The target is a bacterial L-rhamnose mutarotase.

Target sequence: MQKFGQVIRLKPEHYDEYVKAHAEVWPEVLAQIKASHIQNYSIFHHDGLLFAYFEYVGHDFEGDMAAMAADPITQKWWAWMKPMQQPLPEAGEAWWQNMEQVFELN

Starting nanobody, numbered sequentially along the chain: QVQLQESGGGLVQPGGSLRLSCAASGSIKSRVFMGWYRQVPGKERELVATISDAGITVFADSARGRFTISRGNAKNTVYLQMNNLKPEDTAVYYCWSQNEWFAGRDTWGQGTQVTVSS

The two are predicted to dock like this:
Amino acid sequence: MQKFGQVIRLKPEHYDEYVKAHAEVWPEVLAQIKASHIQNYSIFHHDGLLFAYFEYVGHDFEGDMAAMAADPITQKWWAWMKPMQQPLPEAGEAWWQNMEQVFELN
Amino acid sequence: QVQLQESGGGLVQPGGSLRLSCAASGSIKSRVFMGWYRQVPGKERELVATISDAGITVFADSARGRFTISRGNAKNTVYLQMNNLKPEDTAVYYCWSQNEWFAGRDTWGQGTQVTVSS
Repeated sequence: MQKFGQVIRLKPEHYDEYVKAHAEVWPEVLAQIKASHIQNYSIFHHDGLLFAYFEYVGHDFEGDMAAMAADPITQKWWAWMKPMQQPLPEAGEAWWQNMEQVFELN
Repeated sequence: QVQLQESGGGLVQPGGSLRLSCAASGSIKSRVFMGWYRQVPGKERELVATISDAGITVFADSARGRFTISRGNAKNTVYLQMNNLKPEDTAVYYCWSQNEWFAGRDTWGQGTQVTVSS
């Protein structure tokens, strides 16, 4: 199992739209996330930042991410979500900034 | 910024072949995924094929067995070989790339027309 913590900025003018969209995520998007072996996926907002946590429990990460990236409904969802987001300056080429895990209790 | 330039579209008879090419340029160094989508006017854009930098391919059912996808070694290019073309393959074909395995930056080309007509 791999654990991921990520952060990105949410543009303030898009807060209401982003939150409303995530209250009713398209069923096909949810199905692809599950099919790609992602679980316990949560997104939190504070002070213009979105914090995501999720777990990967598959055995073929590259294959599972390739299937997600190729999915047309996921692509439509990302085309709607990404314009509302702003990568952090320190992210370089990344969209979401990966965060270092500094504590774990199993 | 990454830019994508398609080439190789055109008019072909049913049963014929075309090879599409796409070259990526710009400042982003990683292009984890490259691929092709197509769109018929009035319809949604749909998958044709994608290929990762690790060589993992995904094909739409309509393309599987007739089309192949490849990447240039050490180059930022992707090729779509389309064989046994049918009138249903008529569409604008868009090159696509994403720079990360999960929810990365997307780039789209301007599209190239493929027309399959007798």

All structures and binding outcomes here are computed predictions, and none has been measured experimentally.

## Round 1: N99Y and R105V

With N99Y and R105V in the binder's CDR3, predicted affinity decreases sharply. Asn99 and Arg105 both hydrogen-bond to the backbone of target Glu93, and Arg105 also bonds to Ala94 and packs against Trp95. The variant cannot be placed reliably, perhaps because it loses this polar grip on the target's loop.

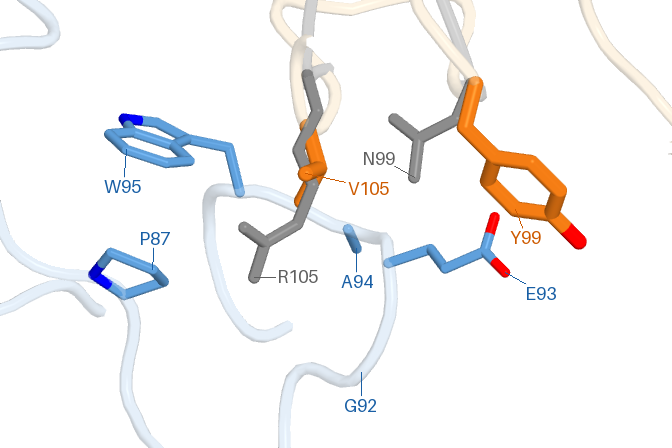
R105V and N99Y near target Glu93, Ala94 and Trp95, with old side chains gray, new ones orange and target residues blue. Each close-up shows one of several predicted models, with close polar atoms joined by dashes; the text follows the consensus of the predictions, so the two can differ.

## Round 2: I56M and G104S

Pairing I56M in CDR2 with G104S in CDR3 brings a large decrease in predicted affinity. Ile56 lies against target Glu62 and Gly63, while the Gly104 backbone bonds to target Lys82. Serine may restrict a backbone shape that glycine allows, but with no dependable model, either substitution could be responsible.

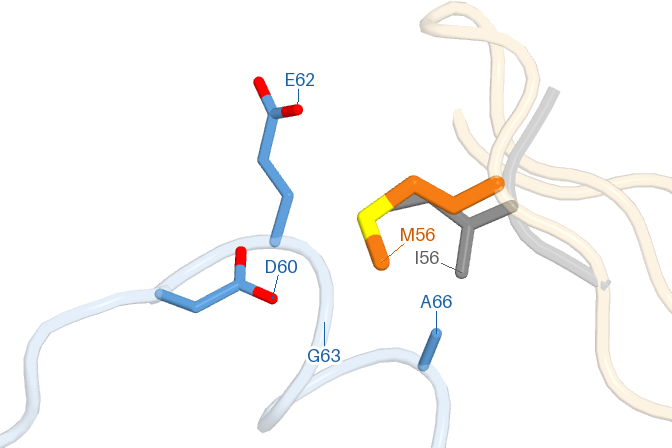
I56M beside target Glu62, Gly63 and Ala66.

## Round 3: W101G and D106N

Predicted affinity decreases steeply with W101G and D106N. In CDR3, Trp101 covers target Phe61, Glu62 and Met65, and Asp106 forms a salt bridge with target Lys82. The pair removes both a broad aromatic surface and a charge, and no convincing complex emerges.

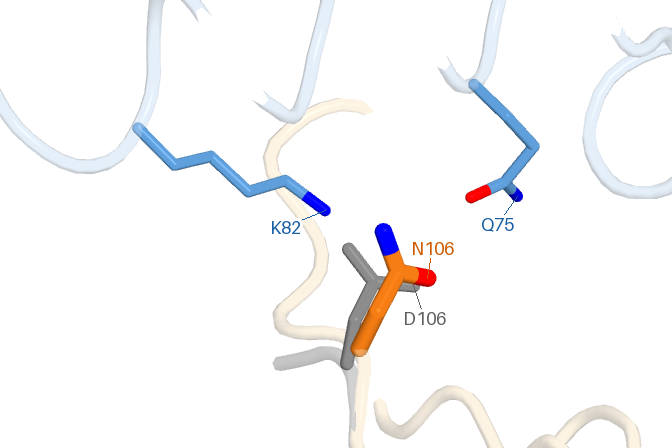
D106N laid onto the earlier pose, near target Gln75 and Lys82.

## Round 4: V58I

V58I, in CDR2, decreases predicted affinity. Val58 rests on the target's helical Ala66 and Ala70. Isoleucine keeps both and reaches Ala67, but binder Thr50 loses Ala70, suggesting that the extra carbon disturbs a close fit.

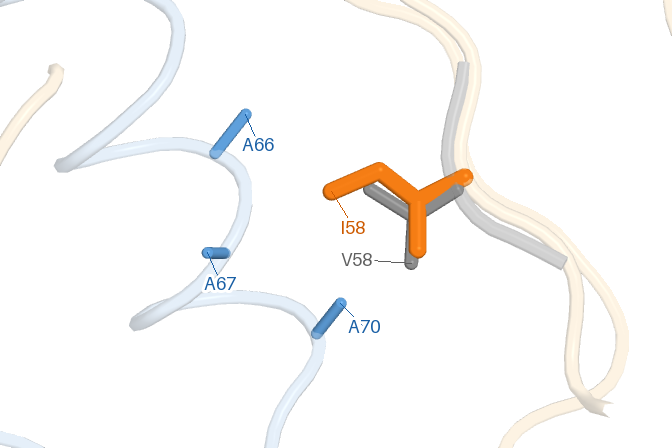
V58I against target Ala66, Ala67 and Ala70.

## Round 5: V58D

At the same position, V58D causes a large decrease in predicted affinity. No reliable pose results. The target alanines that valine covers offer only methyl groups, so a carboxylate would probably shed water without gaining a partner.

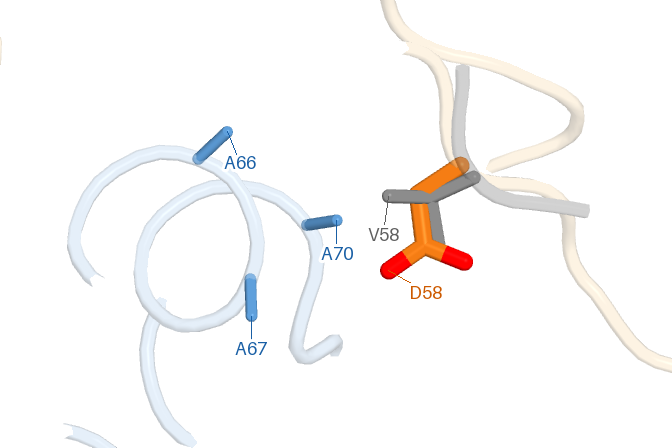
V58D near target Ala66, Ala67 and Ala70.

## Round 6: I28G and V32Y

With I28G and V32Y in CDR1, predicted affinity increases greatly, and this becomes the current lead. Gly28 gives up most of isoleucine's contact with target Glu93, while Tyr32 hydrogen-bonds to target Glu62, where valine had no stable partner.

CDR3 also adjusts: Trp101 trades target Glu62 for Phe4, Phe102 reaches Gln6, and the Ala103 backbone bonds to Lys82. Packing by binder Glu44 on target Lys76 and binder Trp96 on target Gln75 is lost. The tyrosine bond is a plausible contributor, but neither substitution is tested alone.

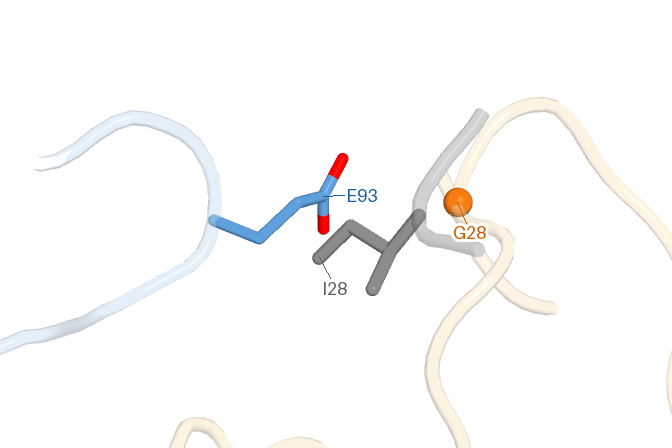
I28G beside target Glu93.

## Round 7: E100D

Shortening a CDR3 side chain with E100D sharply decreases predicted affinity. Glu100 packs against target Ala94, whereas aspartate only grazes that loop. Binder Gln98 gains a bond to target Gln75, but framework Tyr37 loses its bonds to target Ala70 and Gln75, and binder Asp53 approaches the like-charged target Glu62. The cost may lie in this wider rearrangement.

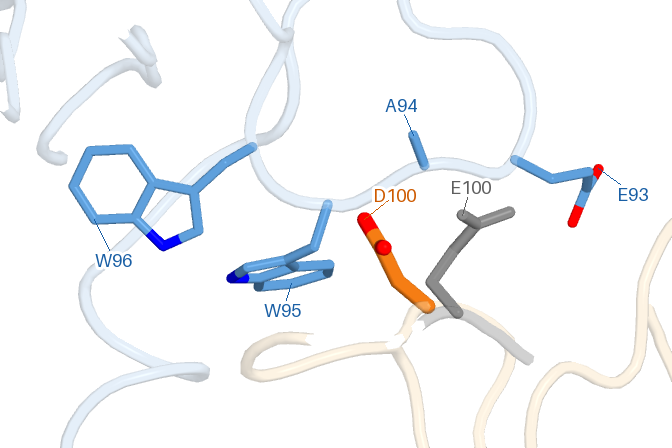
E100D near target Ala94, Trp95 and Trp96.

## Round 8: N99H and W101Y

Predicted affinity shows a large decrease with N99H and W101Y, and the binder finds no trustworthy placement. Histidine may not reproduce Asn99's bond to the target Glu93 backbone. Tyrosine is aromatic, but offers less surface than Trp101 for target Phe4, Phe61 and Met65.

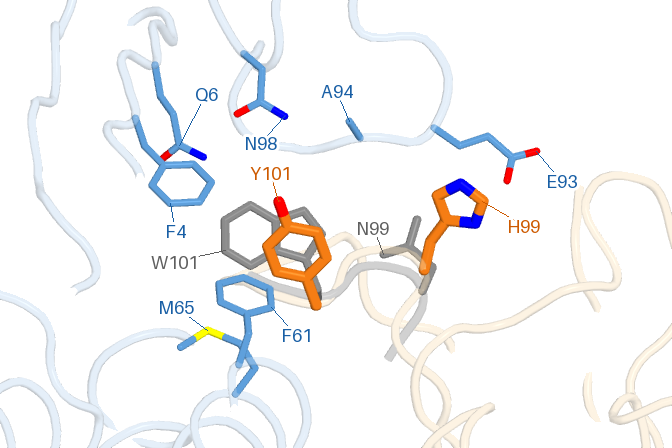
W101Y and N99H near target Phe4, Phe61, Met65 and Glu93.

## Round 9: W101Y and F102D

Combining W101Y with F102D also decreases predicted affinity steeply. Phe102 sits against target Gln6, Phe54 and Met68, a largely nonpolar site that should suit aspartate poorly. The pose is uncertain, and the tyrosine's share of the loss cannot be separated.

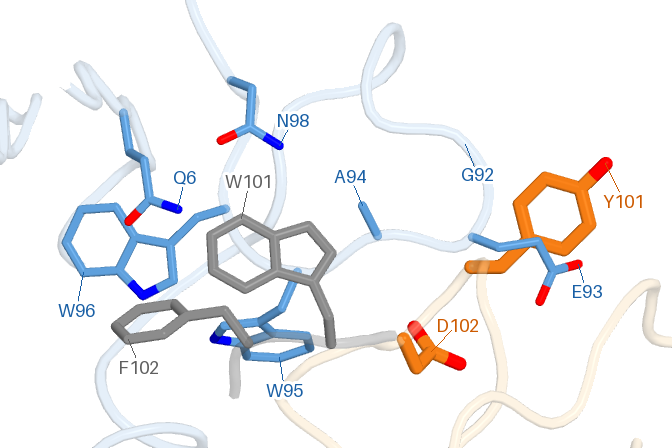
W101Y and F102D laid onto the earlier pose, near target Gln6, Trp95 and Trp96.

## Round 10: T50W and V58I

T50W and V58I together give a large decrease in predicted affinity, with no credible complex. Both original CDR2 residues touch target Ala70. Isoleucine was already unfavorable in the starting design, and a bulky indole nearby probably crowds the helix further.

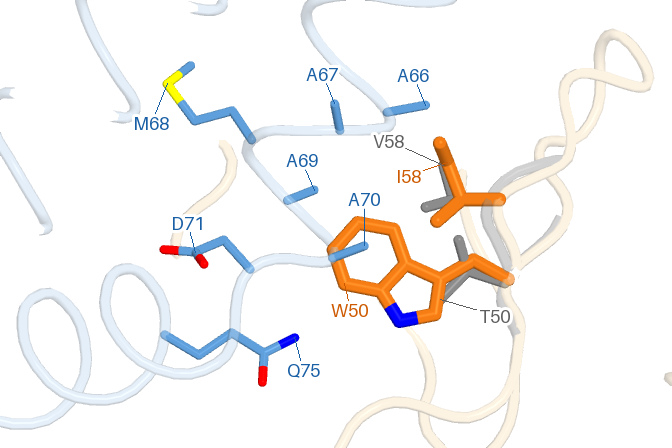
V58I and T50W laid onto the earlier pose, near target Ala66 and Ala70.

## Round 11: F33I and F102I

When F33I and F102I replace rings in CDR1 and CDR3, predicted affinity decreases sharply. Binder position 33 shifts from target Ala66 and Ala69 to Ala69 and Ala70. Ile102 keeps target Phe54 and Met68 but exchanges Gln6 for Met65. Despite some new packing elsewhere, binder Tyr37 loses both hydrogen bonds, so hydrophobicity alone seems insufficient at one or both sites.

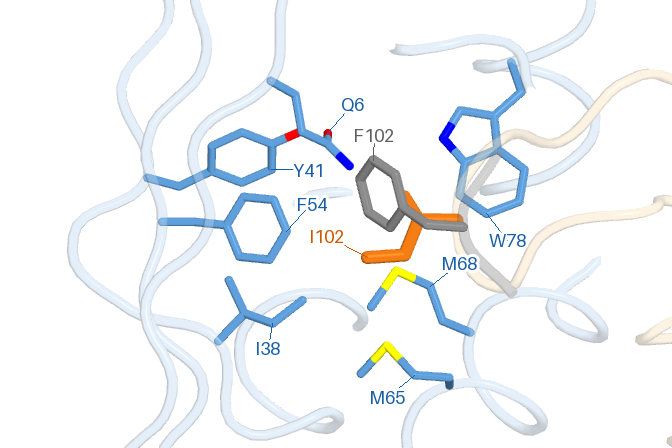
F102I among target Gln6, Phe54, Met65 and Met68.

## Round 12: T50D and G104Y

A large decrease in predicted affinity follows T50D and G104Y. The binder adopts a different pose: position 50 leaves target Ala70 to form a salt bridge with Lys82, and Tyr104, lacking glycine's backbone bond to that lysine, merely brushes target Glu93. The new ion pair apparently cannot compensate for the original fit.

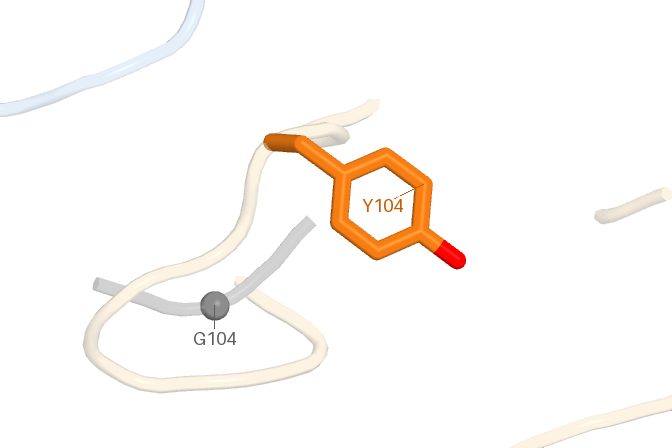
G104Y with the old binder laid onto the new pose, and no target residue close enough to draw.

## Round 13: W101N and D106W

With W101N and D106W, predicted affinity decreases greatly and the placement is unreliable. Asp106 has only marginal contact with target Lys82 in the current lead, though tryptophan could add unwelcome bulk. The likelier cost is small, polar asparagine replacing Trp101 against target Phe4, Phe61 and Met65.

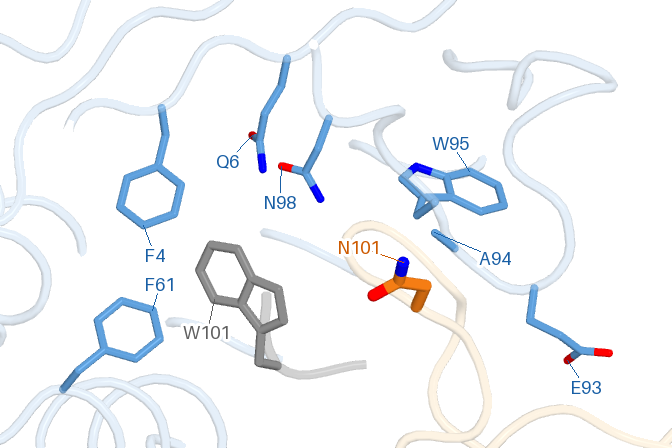
W101N laid onto the earlier pose, near target Phe4, Gln6 and Phe61.

## Round 14: Q98M

Q98M increases predicted affinity and is carried forward in the current lead. At this CDR3 position, glutamine hardly reaches target Ala69 and Trp78, while methionine packs against Trp78. A flexible, nonpolar side chain probably suits the indole better than an amide does. Binder Trp96 also regains target Gln75, Glu100 bonds to the target Trp95 backbone, and Phe102 contacts target Tyr41.

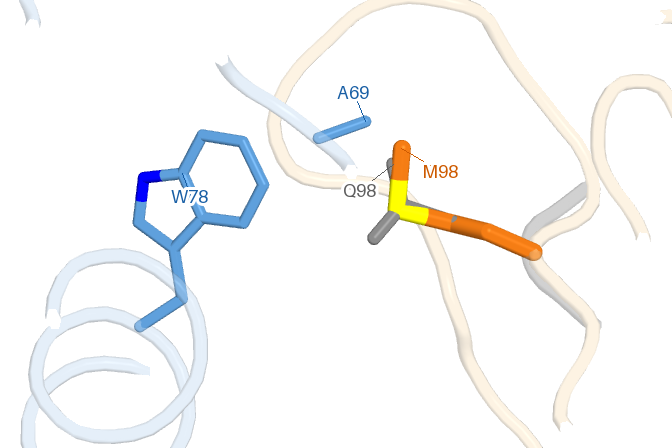
Q98M beside target Ala69 and Trp78.

## Round 15: I56V

Predicted affinity is essentially unchanged by I56V, which is not kept. Valine packs against target Glu62 as isoleucine does, so the extra carbon seems dispensable. Binder Trp96 loses target Gln75 at no evident cost.

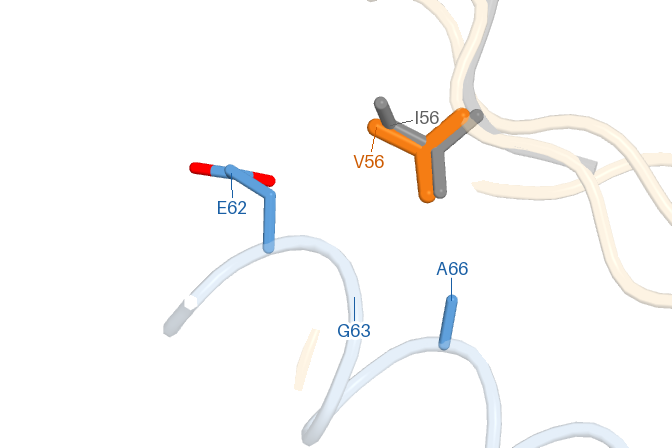
I56V near target Glu62, Gly63 and Ala66.

## Round 16: R31Q

R31Q leaves predicted affinity about level, and the current lead stands. Neither arginine nor glutamine at this CDR1 position makes a lasting target contact. Binder Glu100 loses its bond to the target Trp95 backbone, which appears to matter little.

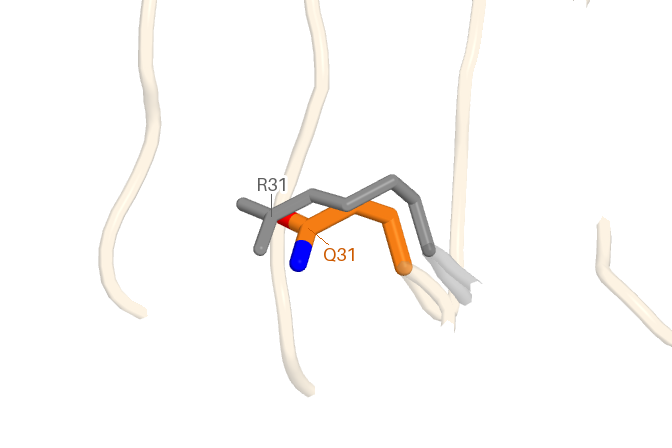
R31Q, with no target residue close enough to draw.

## Round 17: F33Y and I56L

F33Y with I56L produces no appreciable change in predicted affinity, and neither is retained. Tyr33 preserves the ring's packing on target Ala66 and Ala69 and adds a bond to the Ala66 backbone, while Leu56 still meets target Glu62. The new bond may simply replace one that the hydroxyl would make with water.

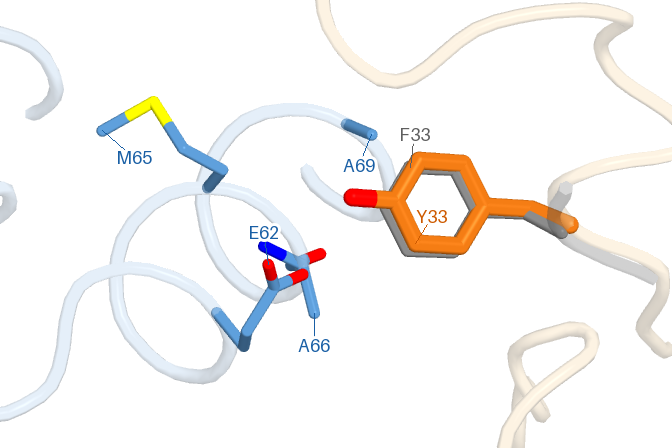
F33Y beside target Ala66 and Ala69.

## Round 18: R31Q and E100D

Together, R31Q and E100D increase predicted affinity, and both are kept. Gln31 still has no stable target partner. Asp100 holds target Ala94 but lacks glutamate's bond to Trp95, and binder Phe102 trades target Tyr41 for target Trp96.

These contacts do not readily explain the gain. R31Q alone was neutral, and E100D was costly before Met98 was present, so the effect of aspartate appears to depend on the rest of the binder.

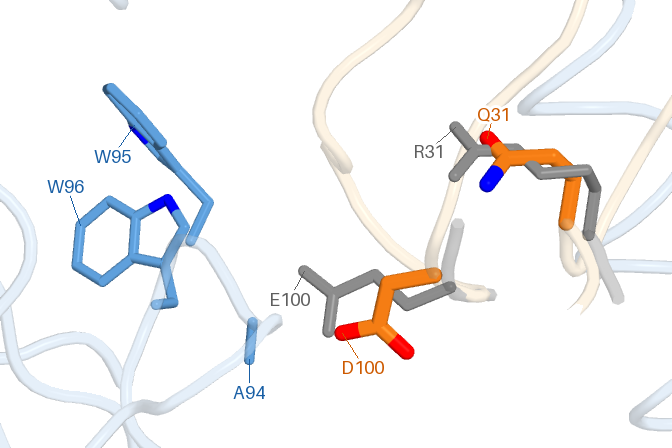
E100D and R31Q, with target Ala94, Trp95 and Trp96 drawn.

## The final design

The best design overall carries I28G, R31Q, V32Y, Q98M and E100D. Its predicted affinity is far above that of the start, and its interface is modelled with confidence.

Final sequence: QVQLQESGGGLVQPGGSLRLSCAASGSGKSQYFMGWYRQVPGKERELVATISDAGITVFADSARGRFTISRGNAKNTVYLQMNNLKPEDTAVYYCWSMNDWFAGRDTWGQGTQVTVSS

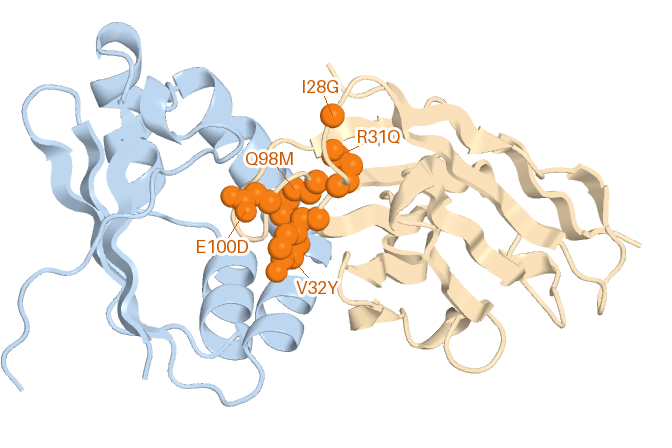
The final complex, with the target pale blue, the binder pale orange and side chains that differ from the start as orange spheres.

## What the predictions favor

CDR3 carries much of the interface. The predictions favor large aromatics at binder positions 101 and 102, with tryptophan against target Phe4, Phe61 and Met65 and phenylalanine against Phe54 and Met68. Methionine at 98 suits target Trp78. Binder Asn99 and Arg105 hold the target Glu93 backbone, and the Ala103 and Gly104 backbones engage target Lys82. Apart from Met98, the evidence for these residues comes from contacts and paired substitutions.

Along the target's alanine-rich helix, the models favor a ring at binder position 33, compact valine at 58, and framework Tyr37 bonded to target Ala70 and Gln75. Position 56 tolerates valine, isoleucine or leucine. Gly28 and Tyr32 are favored as a pair, although Tyr32's bond is not among the final contacts, and Asp100 is favored only alongside Gln31 and Met98.

The predictions argue against extra bulk or charge at binder positions 50 and 58, side chains at 104, smaller residues at 101 and 102, and disrupting the bonds to target Glu93.